The target is a homeodomain-like protein from the fungus Gigaspora.

Target sequence: MSTNSQNVKGPWSSDEDSLLLNSLEEILQSAQQNKKSPQISWTAVARKVQTRSSKQCRERYINHLDCTIKKGPLTEEEQNLIRRLLRKTTSYASIASKLPGRTPLQVKNFIYREKSKESERIKSQMSISNIVNSINR

Starting nanobody: QVQLVETGGGLVQAGGSLRLSCATSGFRFSLNGLGWYRQAPGKERELVASISLFRPPSYADSVKGRFTISRDNAKNTISLEMNSLKPDDTAVYYCNIKDPMAGGRENWGQGTQVTVSS

Modelled complex:
């Protein structure tokens, strides 16, 4: 057994993708044969892939390899739904589950963009407040 | 060879229910994206419902709350339970499977006609 598995960064090779998908398929077939709900051990998947962490494996599948992923920018309706759901939860996975074909990564990226816009708006309001306070002195 | 066979279509009165089933053969369960699409005359084929490994089922707005997609991994079947049917639901319904091991290659069934009379 190699003792020096490393968490490689950068693009996934086709070999790494195949190892991931084959490992997942083996887990799901075993759960099906035992008539149990599938439970994914991403640690077991990572042991088969060897070059990526369990977190990297999960993120690779959920955000890239799942072929039900909808590509392209979020629609206005999708953006509005995310804004509404943020009032109830901050879990990207929970929000993405309400958006057909969208990934937690797509939701996360949108939310970060929204937070950046809000931060700039607050900075602008603080600058205006400082000017008003200066005038009133 | 992958085969997809839809059954369960037919004529139903508005407010009625139908259950569509898609039998698969040559199809390994597990990782595939599974979906139901429909195409009304003169319209483009549209996604009705989808289900994947990690995401709960997703539905088009027009069917949300009325339709339920499910999968039976032991029988390699995909089902669509359709309740409170409306004339606007009239279409040919297709089962669709996307294979991530083949770059997302899609496989389609032959379709089953659903007709909802007023």

The structures described here, and the direction of every change in binding, were predicted by computer and have not been confirmed by measurement.

The first mutant combined S58→R and M101→F. Relative to the starting design, its affinity for the target was predicted to be raised, and it became the baseline. S58, in CDR2, had rested against the target's P100; R58 touched both K70 and P100. M101, in CDR3, had met the target's L21, and F101 covered L21 and N22. The binder's R55 also gained a hydrogen bond to the backbone of I62. The likeliest reason is that both new side chains are larger and cover more of the target, though the pair can't be separated.

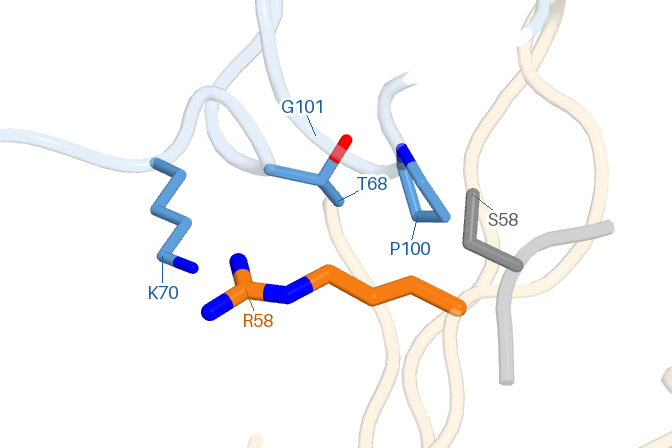
Close-up of S58→R beside the target's T68, K70, P100 and G101, with the old side chain in gray, the new one in orange and the target's residues in blue. Throughout, dashed lines are the polar contacts of just the one model drawn; the text follows the consensus of the predictions, so the two can differ.

The next mutant carried F54→E and R55→Y, both in CDR2. With these in place, the target was expected to be held more weakly, so the baseline stayed. F54 had sat against the target's I40, W42 and Y61. E54 kept W42 and Y61, added I62 and formed a salt bridge with the target's own R58. The binder's R55 had paired with D66 and hydrogen-bonded to the backbone of I62 and R102, while Y55 made only marginal contact. Tyrosine is neutral and can't replace a salt bridge to D66, which may be why the new one at E54 wasn't enough.

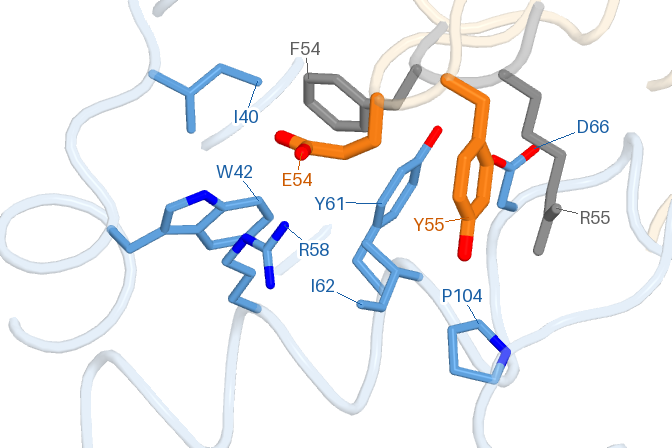
Close-up of F54→E and R55→Y near the target's I40, W42, R58, Y61, I62, D66 and P104.

Then came L34→F with F101→P. Predicted binding went down, and by a wide margin; the baseline was kept. L34, in CDR1, had only grazed the target's T68, whereas F101 lay against L21 and N22. The model found no reliable placement for this mutant, so there are no new contacts to compare. Proline's rigid ring may have changed the shape of CDR3, but that is a guess, and L34→F could be equally to blame.

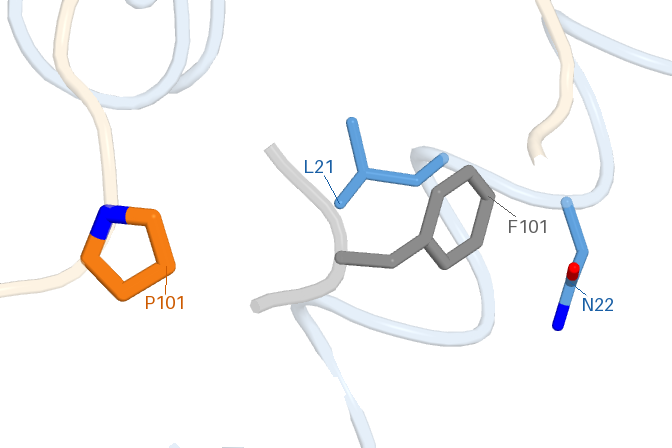
Close-up of F101→P, laid onto the earlier design's pose, near the target's L21 and N22.

F54→Y and F101→R were tried together. Relative to the baseline, affinity was predicted to be lowered, and the mutant was dropped. Its contacts don't explain this. Y54 kept the target's I40, W42 and Y61 and added R58 and I62. R101 still touched L21, hydrogen-bonded to its backbone and formed another hydrogen bond with N22. The binder's S30 even gained one to E25. One possible cost is that both mutations put polar groups where purely greasy rings had been.

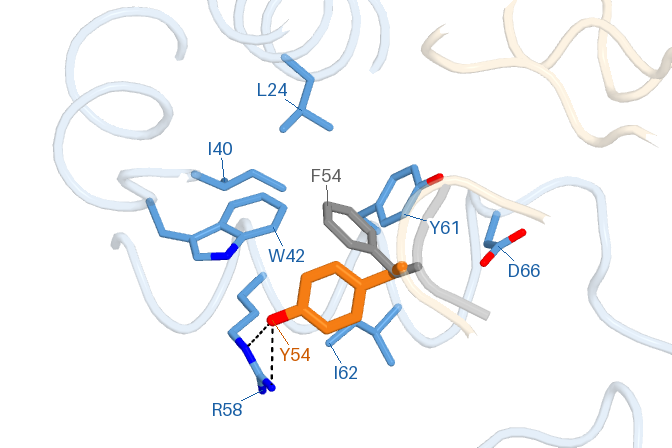
Close-up of F54→Y near the target's L24, I40, W42, R58, Y61, I62 and D66.

The following mutant had three mutations: S30→R in CDR1, and S50→N and F54→L in CDR2. It was predicted to hold the target more tightly, and it became the new baseline. S30 had touched only the target's L28. R30 kept that contact, reached Q29, formed a salt bridge with E25 and hydrogen-bonded to Q32. N50 settled against T68, which S50 had only brushed. L54 kept I40 and Y61 but let go of W42. The binder's R58 also gained a hydrogen bond to the backbone of T68. Positive R30 facing negative E25 is the most obvious benefit, but the three mutations weren't tested apart.

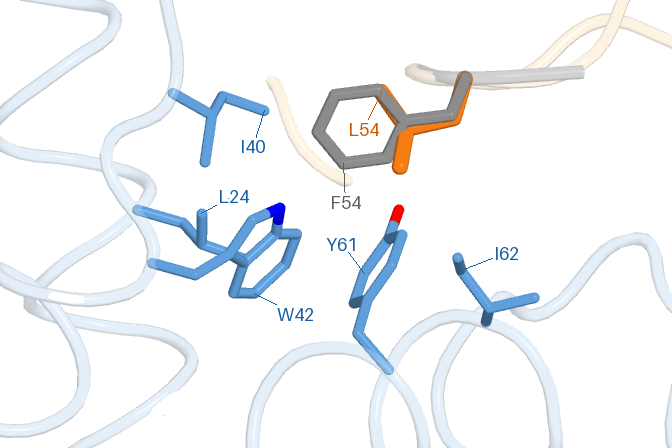
Close-up of F54→L near the target's L24, I40, W42, Y61 and I62.

N50→S, R58→T and F101→M came next as one mutant. Binding was predicted to go down, and the baseline stood. S50 still touched the target's T68. T58 kept P100 but lost K70 and the hydrogen bond to T68's backbone, and M101 kept L21 but lost N22. Elsewhere, the binder's S52 lost its hydrogen bond to T68, and R55 lost the one to I62's backbone. The shorter reach of threonine compared with arginine probably contributed.

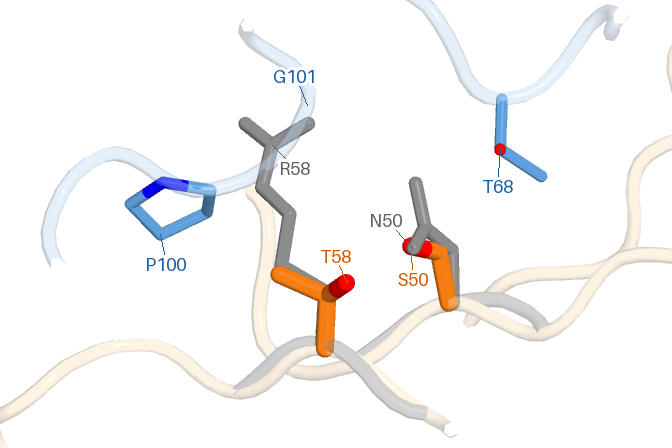
Close-up of R58→T and N50→S, with the old binder laid onto the new pose, near the target's T68, P100 and G101.

Another triple mutant joined L31→F and L34→V in CDR1 to S52→F in CDR2. Relative to the baseline, its affinity was predicted to be far lower, so it was not carried forward. L31 had nestled among the target's L21, L24 and L28. L34 had little contact, and S52 had touched T68 and hydrogen-bonded to both D66 and T68. No trustworthy pose emerged for the mutant. Phenylalanine is much bulkier than serine and may not have fitted at 52, though the other two mutations are also suspects.

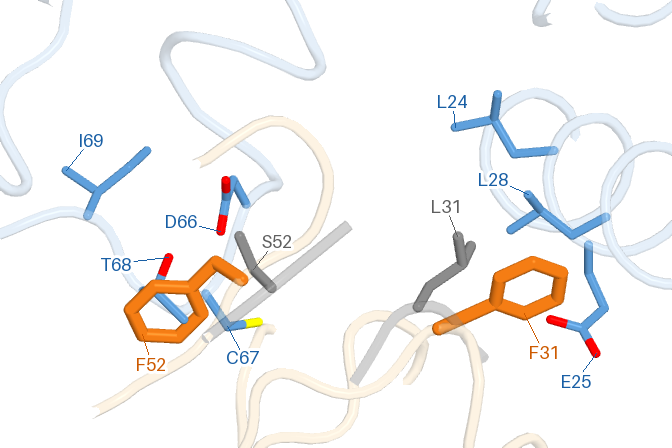
Close-up of L31→F and S52→F, laid onto the earlier design's pose, near the target's L24, E25, L28, D66, C67, T68 and I69.

S52→G was tested alone. With it, the target was predicted to be held more tightly, and this mutant became the baseline. The contacts would have suggested otherwise: S52's hydrogen bonds to the target's D66 and T68 disappeared, leaving G52 with only a slight touch on T68. Glycine is small and flexible, so it may have let CDR2 settle better, but the listed contacts don't show that.

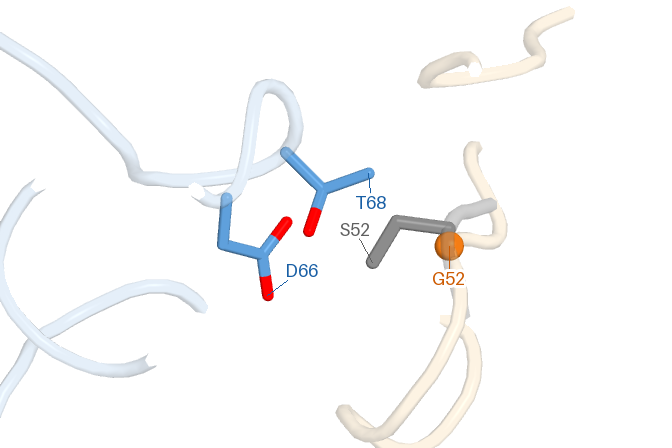
Close-up of S52→G near the target's D66 and T68.

G33→E, R58→P and D99→E formed the next mutant. Binding was predicted to drop sharply, and the baseline was retained. G33 in CDR1 and D99 in CDR3 had each made only faint contact with the target, G33 at C67 and T68, and D99 at C67. The binder's R58 had lain along K70 and P100, despite sharing K70's positive charge. The mutant had no dependable pose, so its contacts say nothing. A large, charged side chain replacing glycine at 33 may have been crowded.

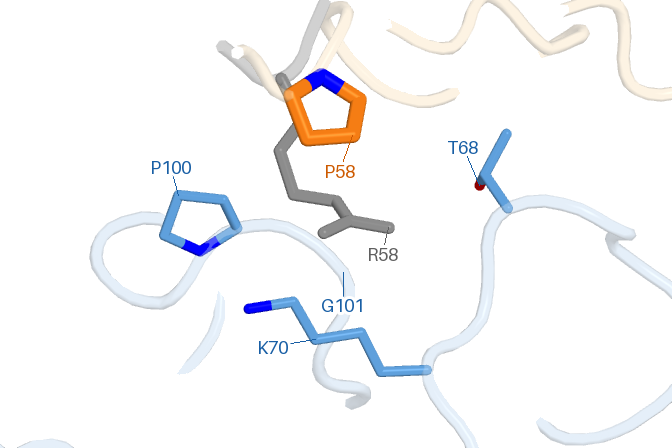
Close-up of R58→P near the target's T68, K70, P100 and G101.

P100→F, in CDR3, was a single mutation. Relative to the baseline, affinity was predicted to be much lower, and the baseline didn't change. The binder's P100 had touched the target's L21 and C67; F100 kept both and added L65. R55 also came to rest against D66, while L53 lost I40. These contacts don't account for so large a drop. The bulkier ring may have strained the loop, which the contacts can't confirm.

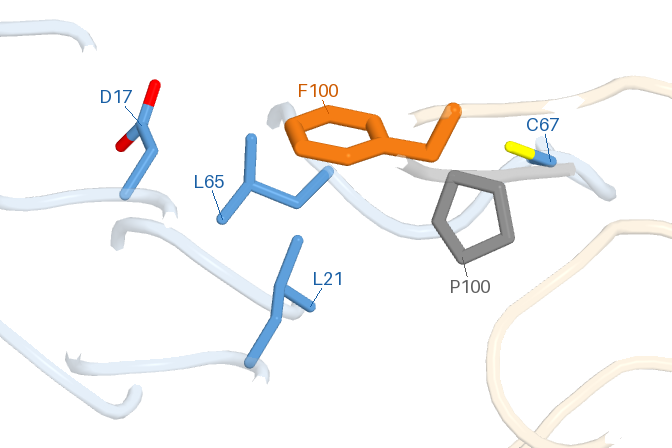
Close-up of P100→F near the target's D17, L21, L65 and C67.

R58→I was also made alone. The target was predicted to be held more weakly, and the mutant was set aside. I58 kept the target's P100 and gained G101 but lost K70. Elsewhere, the binder's L54 let go of I40, and R55 lost its hydrogen bond to R102's backbone. Arginine's longer side chain seems to have been worth more here than relief from the like charge of K70.

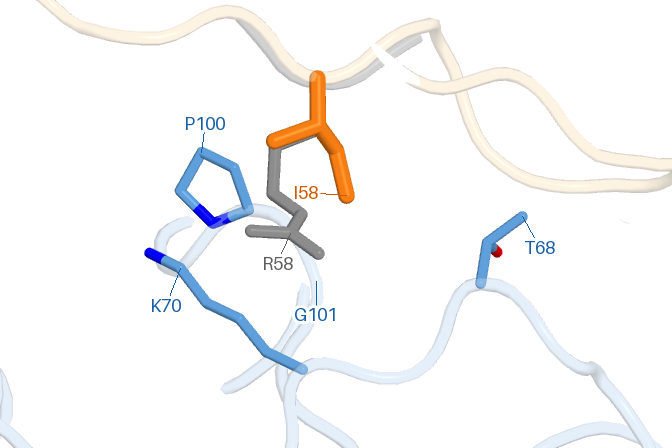
Close-up of R58→I near the target's T68, K70, P100 and G101.

R30→G, G33→Y and R58→N were combined. Predicted binding fell a long way, and the baseline held. G30 had no steady contact with the target, though the binder's R28 took over the salt bridge to E25. Y33 touched Y61, D66 and C67 and hydrogen-bonded to Y61. N58 kept only P100, and both L53 and L54 lost I40. Glycine has no side chain with which to replace R30's contacts, which probably hurt, but the other two mutations could have done so too.

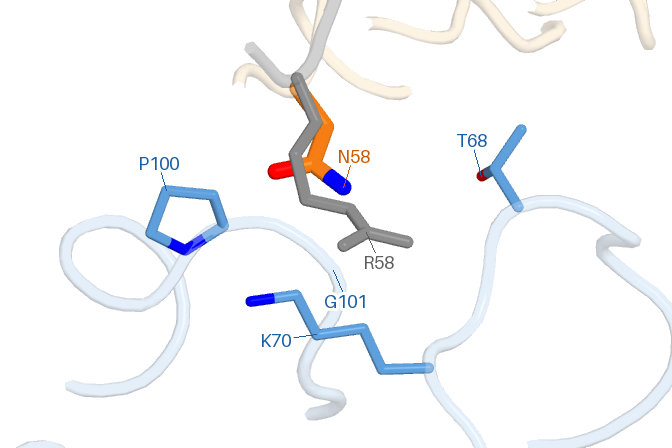
Close-up of R58→N near the target's T68, K70, P100 and G101.

The next mutant brought together R30→Q, I51→Q and R55→N. Relative to the baseline, its affinity was predicted to be lowered, and it went no further. Q30 kept the target's L28 and the hydrogen bond to Q32 but lost E25 and Q29. Position 51 barely met T68 either way. N55 hydrogen-bonded to D66 but lost the salt bridge and the bonds to the backbone of I62 and R102. The binder's R28 did pair with E25, while L54 lost I40. A likely reason is that neutral side chains can't form the salt bridges that R30 and R55 had made.

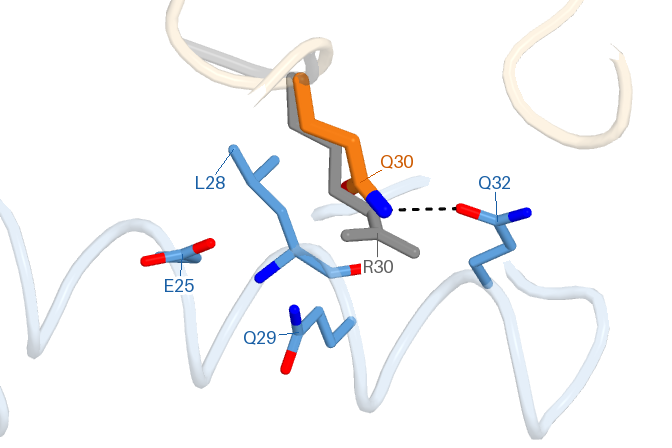
Close-up of R30→Q near the target's E25, L28, Q29 and Q32.

N50→H, R55→W and R58→S, all in CDR2, were tried as a set. The target was predicted to be held far more weakly, so the baseline remained. H50 kept T68, added P100 and hydrogen-bonded to G101's backbone. W55 lay against I62 and P104 but lost the salt bridge to D66, and S58 kept only P100. The salt bridge to E25 passed from the binder's R30 to R28, and L54 lost I40. Uncharged tryptophan can't pair with D66, which probably counted against the mutant.

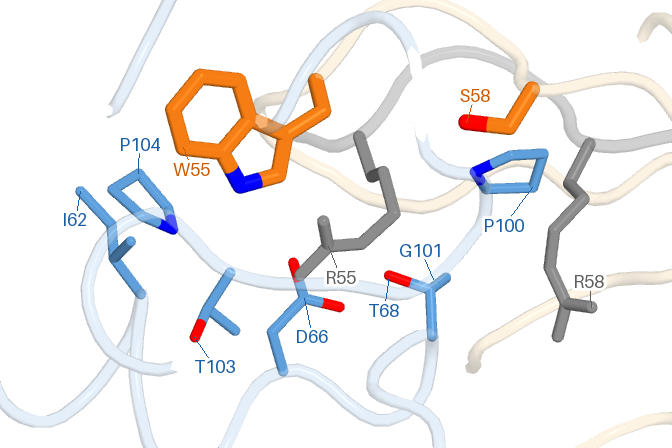
Close-up of R55→W and R58→S near the target's I62, D66, T68, P100, G101, T103 and P104.

L31→N, in CDR1, was a lone mutation. Binding was predicted to go down, and the baseline was unchanged. L31 had rested against the target's L21, L24 and E25, whereas N31 kept only a hydrogen bond to L21's backbone. Polar asparagine is probably a poor match for the greasy surface of L21 and L24.

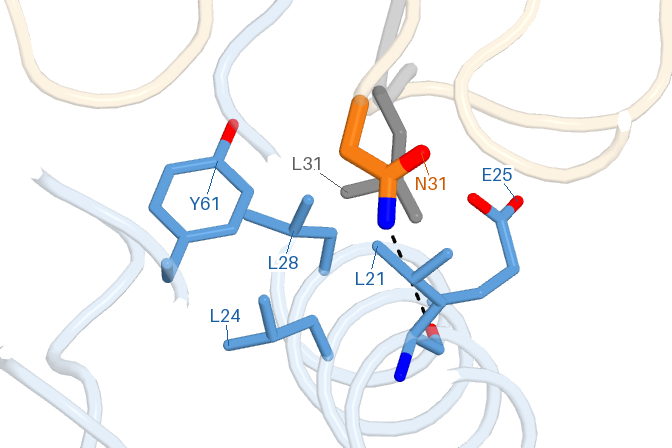
Close-up of L31→N near the target's L21, L24, E25, L28 and Y61.

The best design overall was therefore the one created by S52→G. It was predicted to bind far better than the starting nanobody, though its modelled interface is only moderately confident.

Final nanobody: QVQLVETGGGLVQAGGSLRLSCATSGFRFRLNGLGWYRQAPGKERELVANIGLLRPPRYADSVKGRFTISRDNAKNTISLEMNSLKPDDTAVYYCNIKDPFAGGRENWGQGTQVTVSS

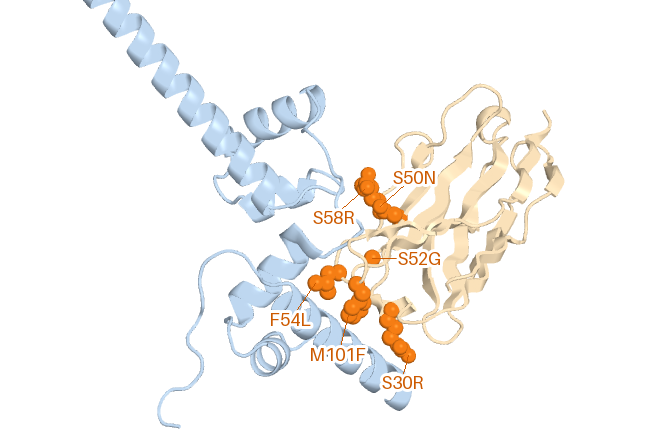
The whole final complex, with the target in pale blue, the binder in pale orange and the side chains that differ from the start as orange spheres.

What does this target seem to want from a binder? The predictions favor a greasy CDR1 residue at 31, where leucine meets L21 and L24; asparagine alone was worse there. They also favor arginine at 58, lying along K70 and P100. Isoleucine was worse on its own, and threonine, proline, asparagine and serine all appeared in weaker mutants.

Arginine also looks best at 30, facing E25, and at 55, facing D66, though every replacement at those positions came with other mutations. The same doubt applies to phenylalanine at 101, near L21 and N22, to asparagine at 50, beside T68, and to leucine at 54, against I40 and Y61.

Glycine is favored at 52, even at the cost of hydrogen bonds. In CDR3, proline at 100 is worth keeping, since phenylalanine alone was far worse. Large side chains at 33 and 52 are best avoided, although they were tried only in combination. A new contact is not a gain in itself: several weaker mutants had them too.